The target is an endonuclease YhcR N-terminal domain-containing protein from Prevotella disiens: MLTSCTKIIYEDFDPNNEQHENTEQTNNGEDKNQDEKNENVVVSVAEFIQNDYSQKSVWVKGYIVGCCYQNIKNAVWTPPFPYDTSILLADEPGETDSKKVIAIQLKTKEDKETLGLHSNPQLYNEEIKFFGKKQKYLGIWGIKE

The starting design is a 92-residue minibinder: QPKSVAEYEKELEKILEEMIKVFKKAGLSEEDLKEIREGKNTRVMVKAMKKAQAKSLRPFIELIDLFRRYRRVKRRKKKAEKKEKEEEKQNQ

Modelled complex:
Amino acid sequence: MLTSCTKIIYEDFDPNNEQHENTEQTNNGEDKNQDEKNENVVVSVAEFIQNDYSQKSVWVKGYIVGCCYQNIKNAVWTPPFPYDTSILLADEPGETDSKKVIAIQLKTKEDKETLGLHSNPQLYNEEIKFFGKKQKYLGIWGIKE
Amino acid sequence: QPKSVAEYEKELEKILEEMIKVFKKAGLSEEDLKEIREGKNTRVMVKAMKKAQAKSLRPFIELIDLFRRYRRVKRRKKKAEKKEKEEEKQNQ
């Protein structure tokens, strides 16, 4: 299967457009627009874990499979969910293997209110997209602000 | 060349209208839709999103993506405003 296309926006699994073309936003602003075009690239949780997205933001699509506080060892994978400060995304609903998830920081009040599992338990096992750069969070790969 | 404040404002208007379509699909009233359009305030949007969530989960999930994009563009616009003011002070 071939997918590494960098296409924009839709696609499926693979990277997409890794180096996504680069650009230099100097005279015509196109360089920044091309970085913004890469905002349409959607990758799986597994692809996000496997590839380097530390310098380039992408959409990661996955199921909300738990919440967490401080360290992945404190993950809560089933109701009741006590935290709104971070959620865990996976490629499969019901996943509980910490090596197959990423952690998403919900830093703003708005993100906690709309995405936190304590406040929104009905989001459990629902699929969402989340945009950001890859970095370590809670002891695993994830997205922070 | 980075986008101008005006270009970001147009992008925000586009995202807002996309959100309005989803809010309408979720069953929010015309008064709610008017408040969302006029407020241009993320607090108003979050309240409307929670109202949409109470009516239907699917539109609420669609709104999450749009809302986060709206906030990101709003932040970029703010940076562009600050940069333009600094350039004016330097007499450029």

The site combines an acidic patch (Glu110, Asp111, Glu113, Glu145), a largely nonpolar stretch (Thr114, Leu115, Leu123) and a strand from Glu126 to Phe131. The binder meets it mainly with helices 3 and 4. Residues numbered above 100 are the target's; lower numbers are the binder's unless marked otherwise. All structures and outcomes are computed, with no experimental confirmation.

In the first step, the p.Arg43Met + p.Phe60Tyr + p.Ile64His + p.Arg71Gln variant shows far poorer predicted binding than the start. Tyr60 gains a hydrogen bond to the Thr114 backbone, but the salt bridges from Arg43 to Glu113 and from Arg71 to Glu110 and Asp111 disappear, and a polar histidine lies against Leu115. These costs plausibly outweigh the new bond, and the starting design stays.

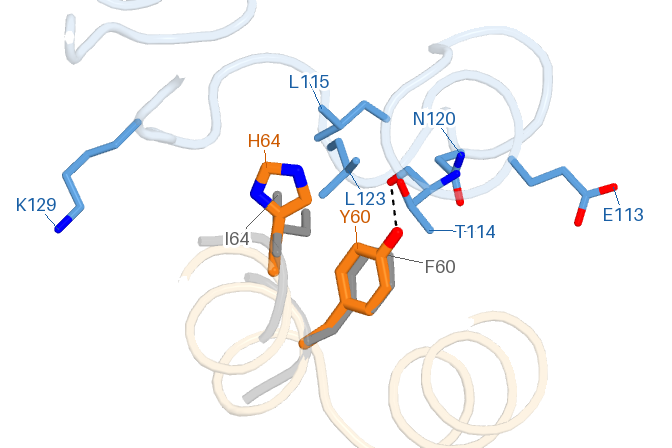
Changes p.Phe60Tyr + p.Ile64His near target Thr114, Leu115 and Leu123, with old side chains gray, new ones orange and target residues blue. Here and below, any dashes link polar atoms that lie close in one sampled model; the text follows the consensus of the predictions, so the two can differ.

Following p.Asp65Glu + p.Arg76Tyr, the binder is predicted to bind more strongly, and this becomes the best design so far. On helix 4, Asp65 only rested against Lys129; Glu65 forms a salt bridge with it, hydrogen-bonds to its backbone and contacts Ile128. The extra methylene probably supplies the reach, offsetting the loss of Arg76's salt bridges to target Glu36 and Glu39.

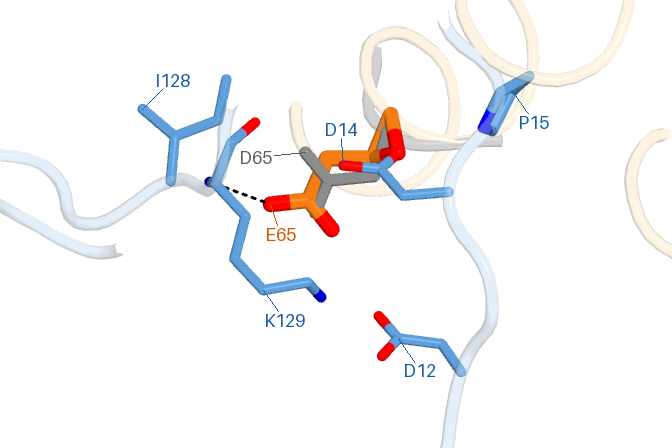
Change p.Asp65Glu beside target Ile128 and Lys129, with the old binder overlaid on the new pose.

Adding p.Lys3Phe + p.Tyr76Trp should make binding weaker, so neither is kept. Two previously free positions find the target, Phe3 grazing its Lys32 and Trp76 meeting its Pro15. The binder shifts and Ile61 leaves Ile128, but other contacts form, so the cause is unclear.

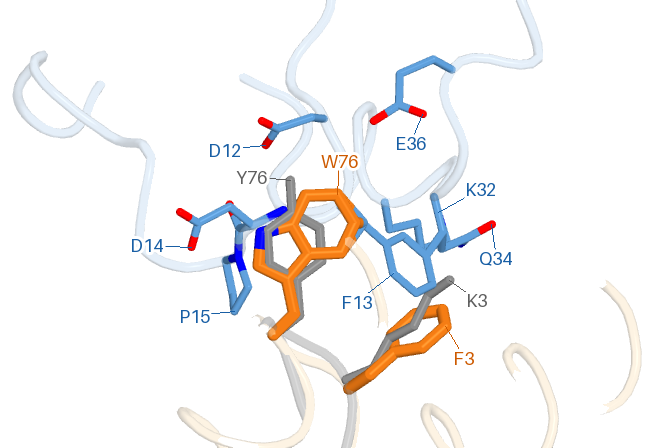
Changes p.Lys3Phe + p.Tyr76Trp near target Lys32 and Pro15, with the old binder overlaid on the new pose.

In the model, p.Leu57Trp + p.Tyr70Asp + p.Lys74Gln + p.Lys78Met appears highly detrimental to binding and is dropped. No reliable complex emerges. Of these helix 4 residues only Leu57 had a steady contact, with Glu126, so the bulky indole may not fit, although the lost positive charge could also matter.

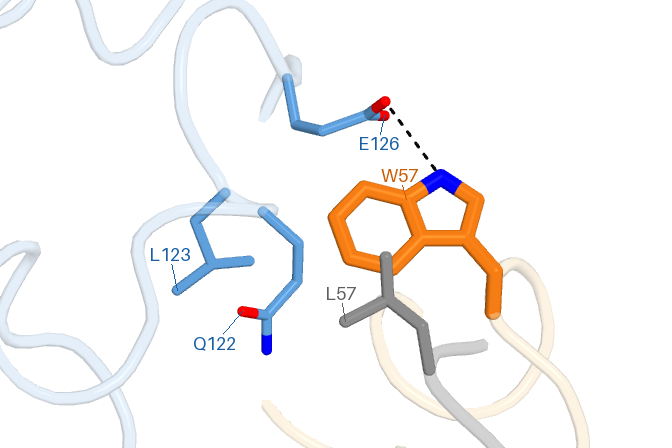
Change p.Leu57Trp near target Gln122, Leu123 and Glu126.

Introducing p.Phe60Tyr + p.Arg69Lys increases predicted affinity, and both are carried forward. Tyr60 preserves the ring's packing against Thr114 and Leu123 and adds a hydrogen bond to the Thr114 backbone, while Lys69 gives up a salt bridge to target Glu39. The hydroxyl is the likelier benefit, which suggests that the first step suffered from its other changes.

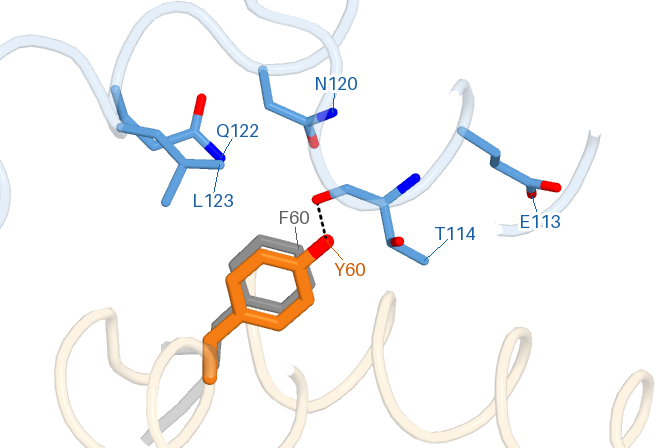
Change p.Phe60Tyr beside target Thr114 and Leu123.

Once p.Tyr8His + p.Tyr60Leu + p.Glu65Ser + p.Arg72Lys is in place, the binder is expected to bind more loosely, and the set is discarded. Leu60 loses the ring's contacts, and Ser65 keeps only the backbone bond to Lys129. Lys72 trades a salt bridge with target Glu39 for a bond to the Lys144 backbone. The shorter side chains seem to cover the site less well.

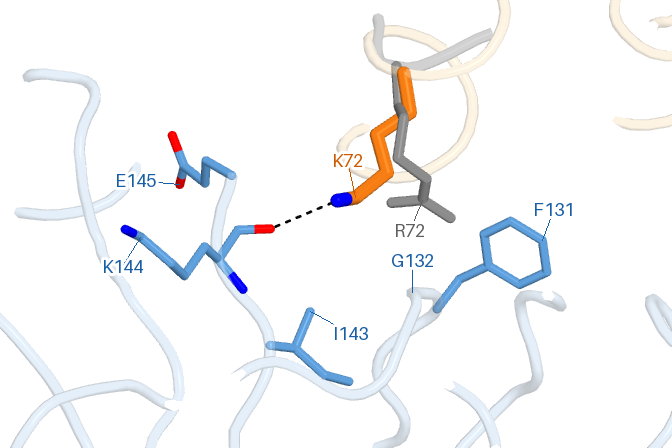
Change p.Arg72Lys near target Phe131 and Lys144, with the old binder overlaid on the new pose.

The p.Glu18Lys + p.Val44Ala variant shows essentially unchanged predicted binding and is not retained. These positions, on helices 1 and 3, make no lasting target contact before or after, which probably explains the indifference.

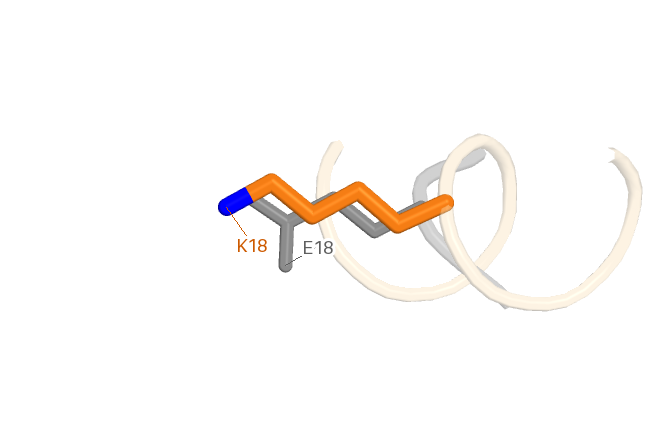
Change p.Glu18Lys, with no target residue close enough to draw.

Following p.Pro2Arg + p.Arg58Lys + p.Arg75Lys + p.Tyr76Asp, modelled binding is about as strong as before, and the best design so far stands. Arg75's salt bridge to Glu145 goes, as do glancing contacts with target Glu30, Glu127 and Glu36. These peripheral interactions seem to contribute little.

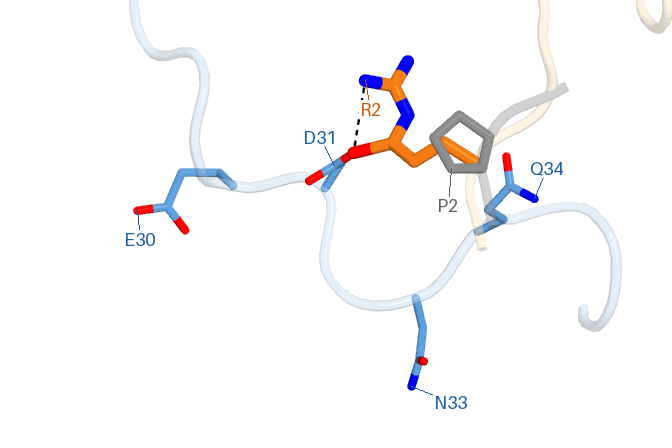
Change p.Pro2Arg near target Glu30 and Asp31.

Adding p.Leu57Tyr + p.Tyr60Phe + p.Ile61Thr + p.Phe67Leu should make binding much weaker, so the set is rejected. Positions 57, 60 and 67 disengage, and the smaller, polar Thr61 holds Ile128 but loses Leu123 and Glu126. Phe60 packed well in earlier designs, so its detachment here probably reflects a wider unseating of helix 4.

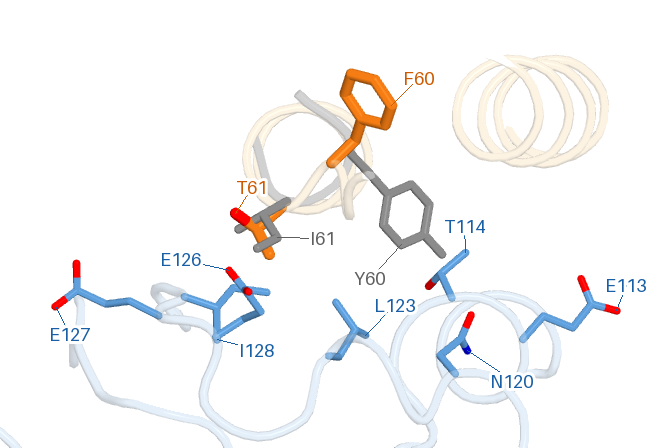
Changes p.Tyr60Phe + p.Ile61Thr near target Thr114, Leu123 and Ile128.

The combination p.Val46Lys + p.Ile61Leu + p.Ile64Arg + p.Arg68Leu appears severely detrimental to predicted binding and is set aside. The binder cannot be placed with confidence. Plausibly, Arg64 forces a charge where isoleucine lay against Leu115 and Ile128, while Leu68 cannot replace arginine's salt bridges to Asp111 and Glu145.

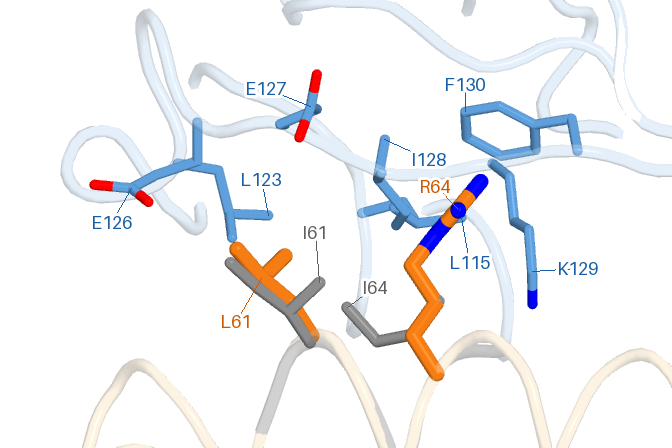
Changes p.Ile61Leu + p.Ile64Arg near target Leu115, Leu123 and Ile128, with the variant overlaid on the earlier pose.

Introducing p.Lys3Arg + p.Gln53Leu + p.Tyr60Ile + p.Glu65Lys sharply decreases predicted affinity, and none is kept. Again there is no trustworthy complex to inspect. Leu53 and Ile60 lack the polar groups that bonded to Asn120 and Thr114, and Lys65 would face the like-charged Lys129; any of these could contribute.

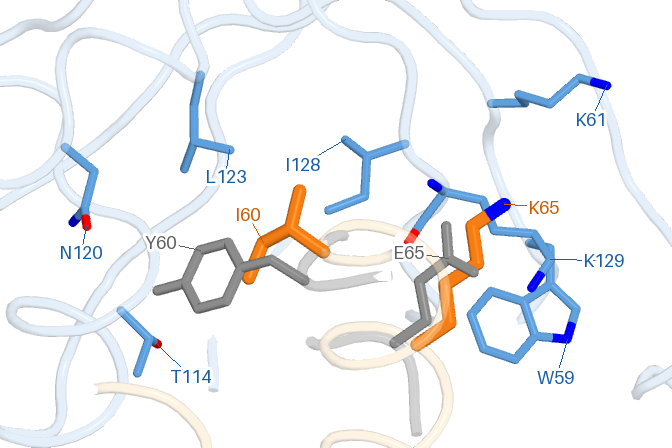
Changes p.Tyr60Ile + p.Glu65Lys near target Thr114 and Lys129, with the variant overlaid on the earlier pose.

With p.Thr42Arg + p.Arg68His, the binder is predicted to bind more loosely, so the pair is dropped. On helix 3, Arg42 turns a hydrogen bond with Glu110 into a salt bridge, but Arg71 loses its own bridge to that residue. His68 still touches Phe130 but no longer pairs with Asp111 and Glu145, probably because it is shorter and mostly neutral.

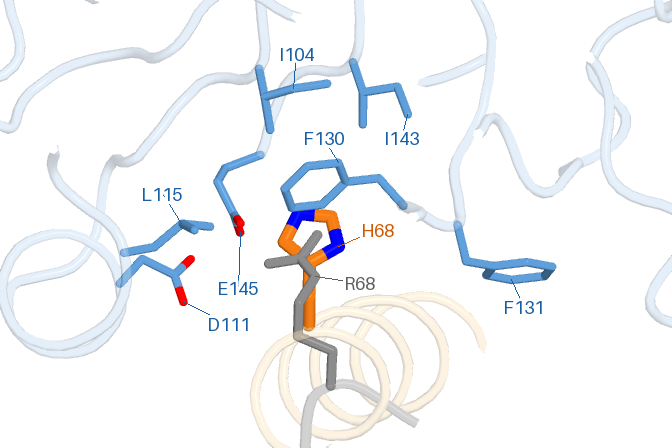
Change p.Arg68His among target Asp111, Phe130 and Glu145.

The p.Lys3Glu + p.Tyr8Lys + p.Arg43Lys + p.Ile64Met variant shows far poorer computed binding and is discarded. Only position 64 was firmly engaged, and methionine there keeps Leu115 but exchanges Ile128 for Leu123. Ile61 and Glu65 also leave Ile128, and the Lys129 salt bridge breaks. Isoleucine's branched shape may help seat the helix against the strand, though the other changes could share the blame.

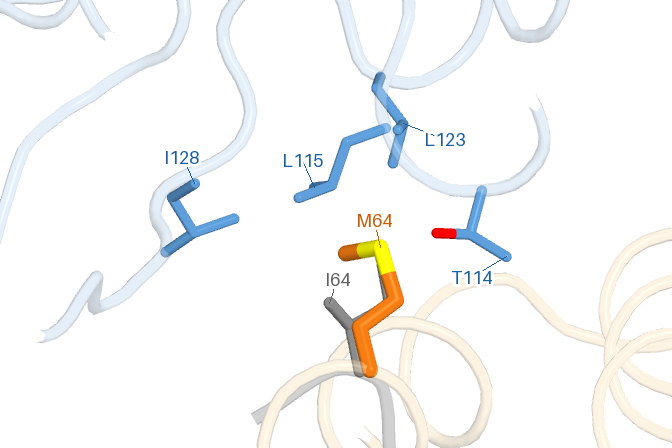
Change p.Ile64Met among target Leu115, Leu123 and Ile128.

Following p.Gln1Ser + p.Glu13Asp + p.Asn41Lys + p.Phe67Arg, the binder is expected to bind more strongly, and all four enter the best design so far. Phe67 merely lay against Glu110; Arg67 maintains that contact and adds a salt bridge, although Thr42 loses its hydrogen bond there. The other new residues have no steady target partner, so matching the carboxylate's charge is the likeliest explanation.

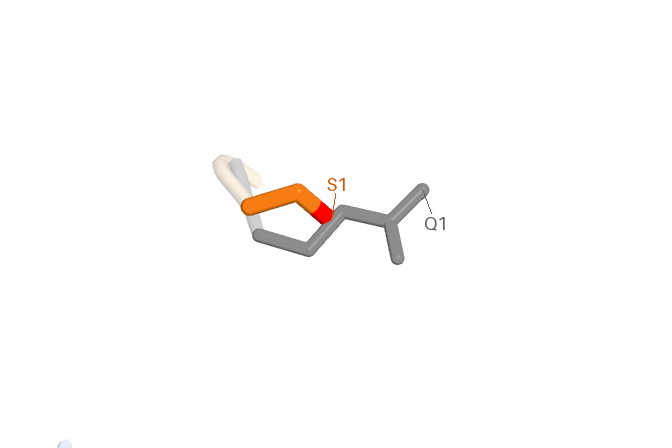
Change p.Gln1Ser, with the old binder overlaid on the new pose and no target residue close enough to draw.

Adding p.Lys50Thr + p.Gln53Asn + p.Glu65Met + p.Tyr76Ala should make binding much weaker, and the set is rejected. Asn53 still bonds to Asn120 and adds Gln122, but Thr50 loses lysine's hydrogen bonds to Asn120 and the Glu113 backbone. Met65 retains packing on the strand without either polar link to Lys129, suggesting that bulk alone is insufficient there.

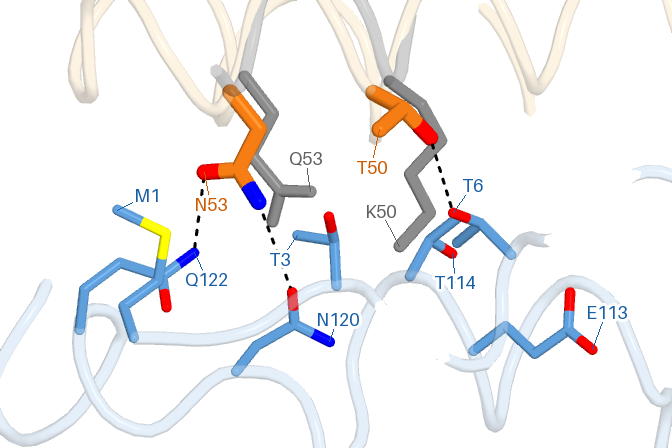
Changes p.Lys50Thr + p.Gln53Asn near target Glu113, Asn120 and Gln122.

The pair p.Tyr8Met + p.Val46Asn appears detrimental to modelled binding and is not kept. Tyr8 only brushed target Glu36, whereas Val46 sat against Glu110 and Glu113. Neither replacement holds a contact, and Lys50, a turn along from position 46, loses its hydrogen bonds. Valine may therefore help position helix 3.

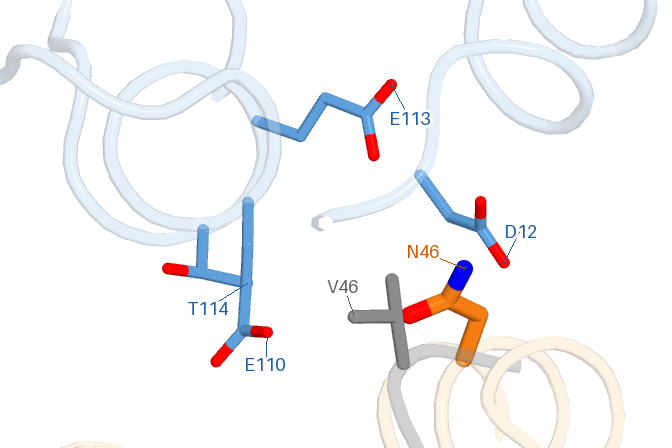
Change p.Val46Asn near target Glu110, Glu113 and Thr114.

Introducing p.Lys69Glu + p.Tyr76Trp leaves predicted affinity about the same, so the best design so far stands. Glu69 loses only a faint contact with target Glu39, and Trp76 swaps marginal contacts for packing against target Phe13. This edge of the interface seems to tolerate even a charge reversal.

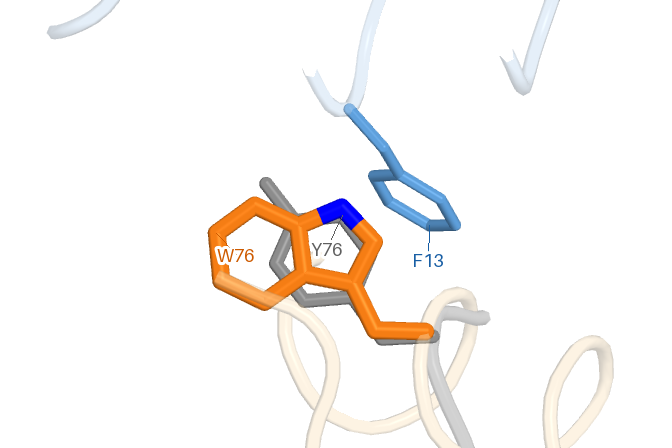
Change p.Tyr76Trp beside target Phe13, with the old binder overlaid on the new pose.

Once p.Thr42Ser + p.Arg67His + p.Arg71Met + p.Lys79Arg is made, the binder is predicted to bind more loosely, and the set is dropped. Ser42 hydrogen-bonds to Glu110, and Arg79 only skims the target. His67 and Met71 forfeit the arginines' salt bridges to the Glu110 and Asp111 patch, probably the main cost.

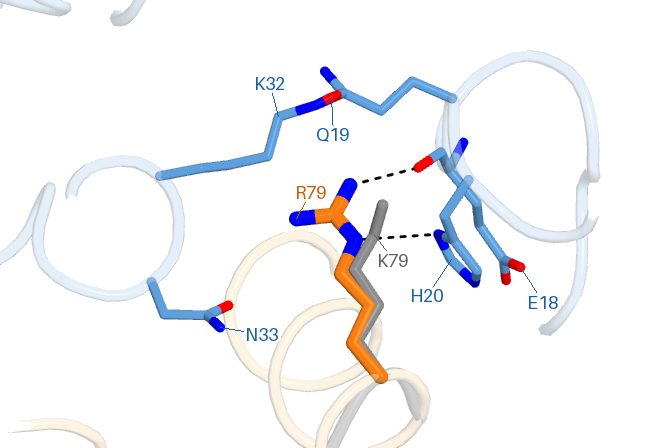
Change p.Lys79Arg near target Gln19, Lys32 and Asn33, with the old binder overlaid on the new pose.

The best design overall carries p.Gln1Ser + p.Glu13Asp + p.Asn41Lys + p.Phe60Tyr + p.Asp65Glu + p.Phe67Arg + p.Arg69Lys + p.Arg76Tyr. Its interface is confidently modelled, and its predicted binding is far better than the start's.

Its sequence is: SPKSVAEYEKELDKILEEMIKVFKKAGLSEEDLKEIREGKKTRVMVKAMKKAQAKSLRPYIELIELRRKYRRVKRYKKKAEKKEKEEEKQNQ

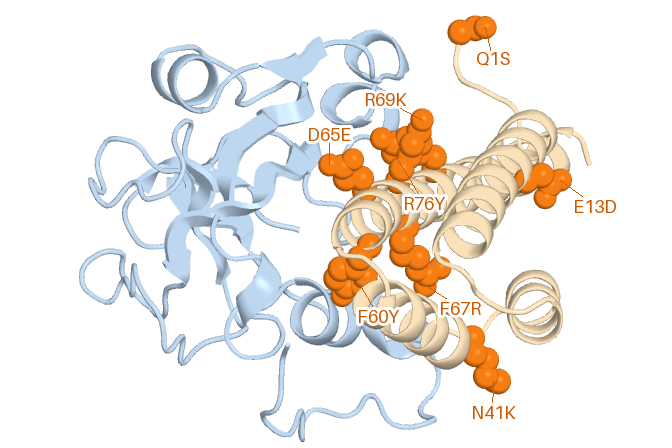
The final complex, with the target pale blue, the binder pale orange and side chains that differ from the start as orange spheres.

Because changes always came in groups, each position's role is an inference. The predictions favor a helix 4 with a nonpolar middle, where Leu57, Ile61 and Ile64 cover the surface around Leu115, Leu123, Glu126 and Ile128. Alongside, they favor tyrosine at 60 to bond to the Thr114 backbone, glutamate at 65 to reach Lys129, and arginines at 67, 68 and 71 for the acidic patch. On helix 3, they favor a small nonpolar Val46 and a long hydrogen-bond donor, Lys50.

They disfavor polar or reshaped replacements for the central isoleucines, losing the ring at 60 or the acid at 65, and neutral substitutes for those arginines. Positions 69, 75 and 76 look comparatively free to vary.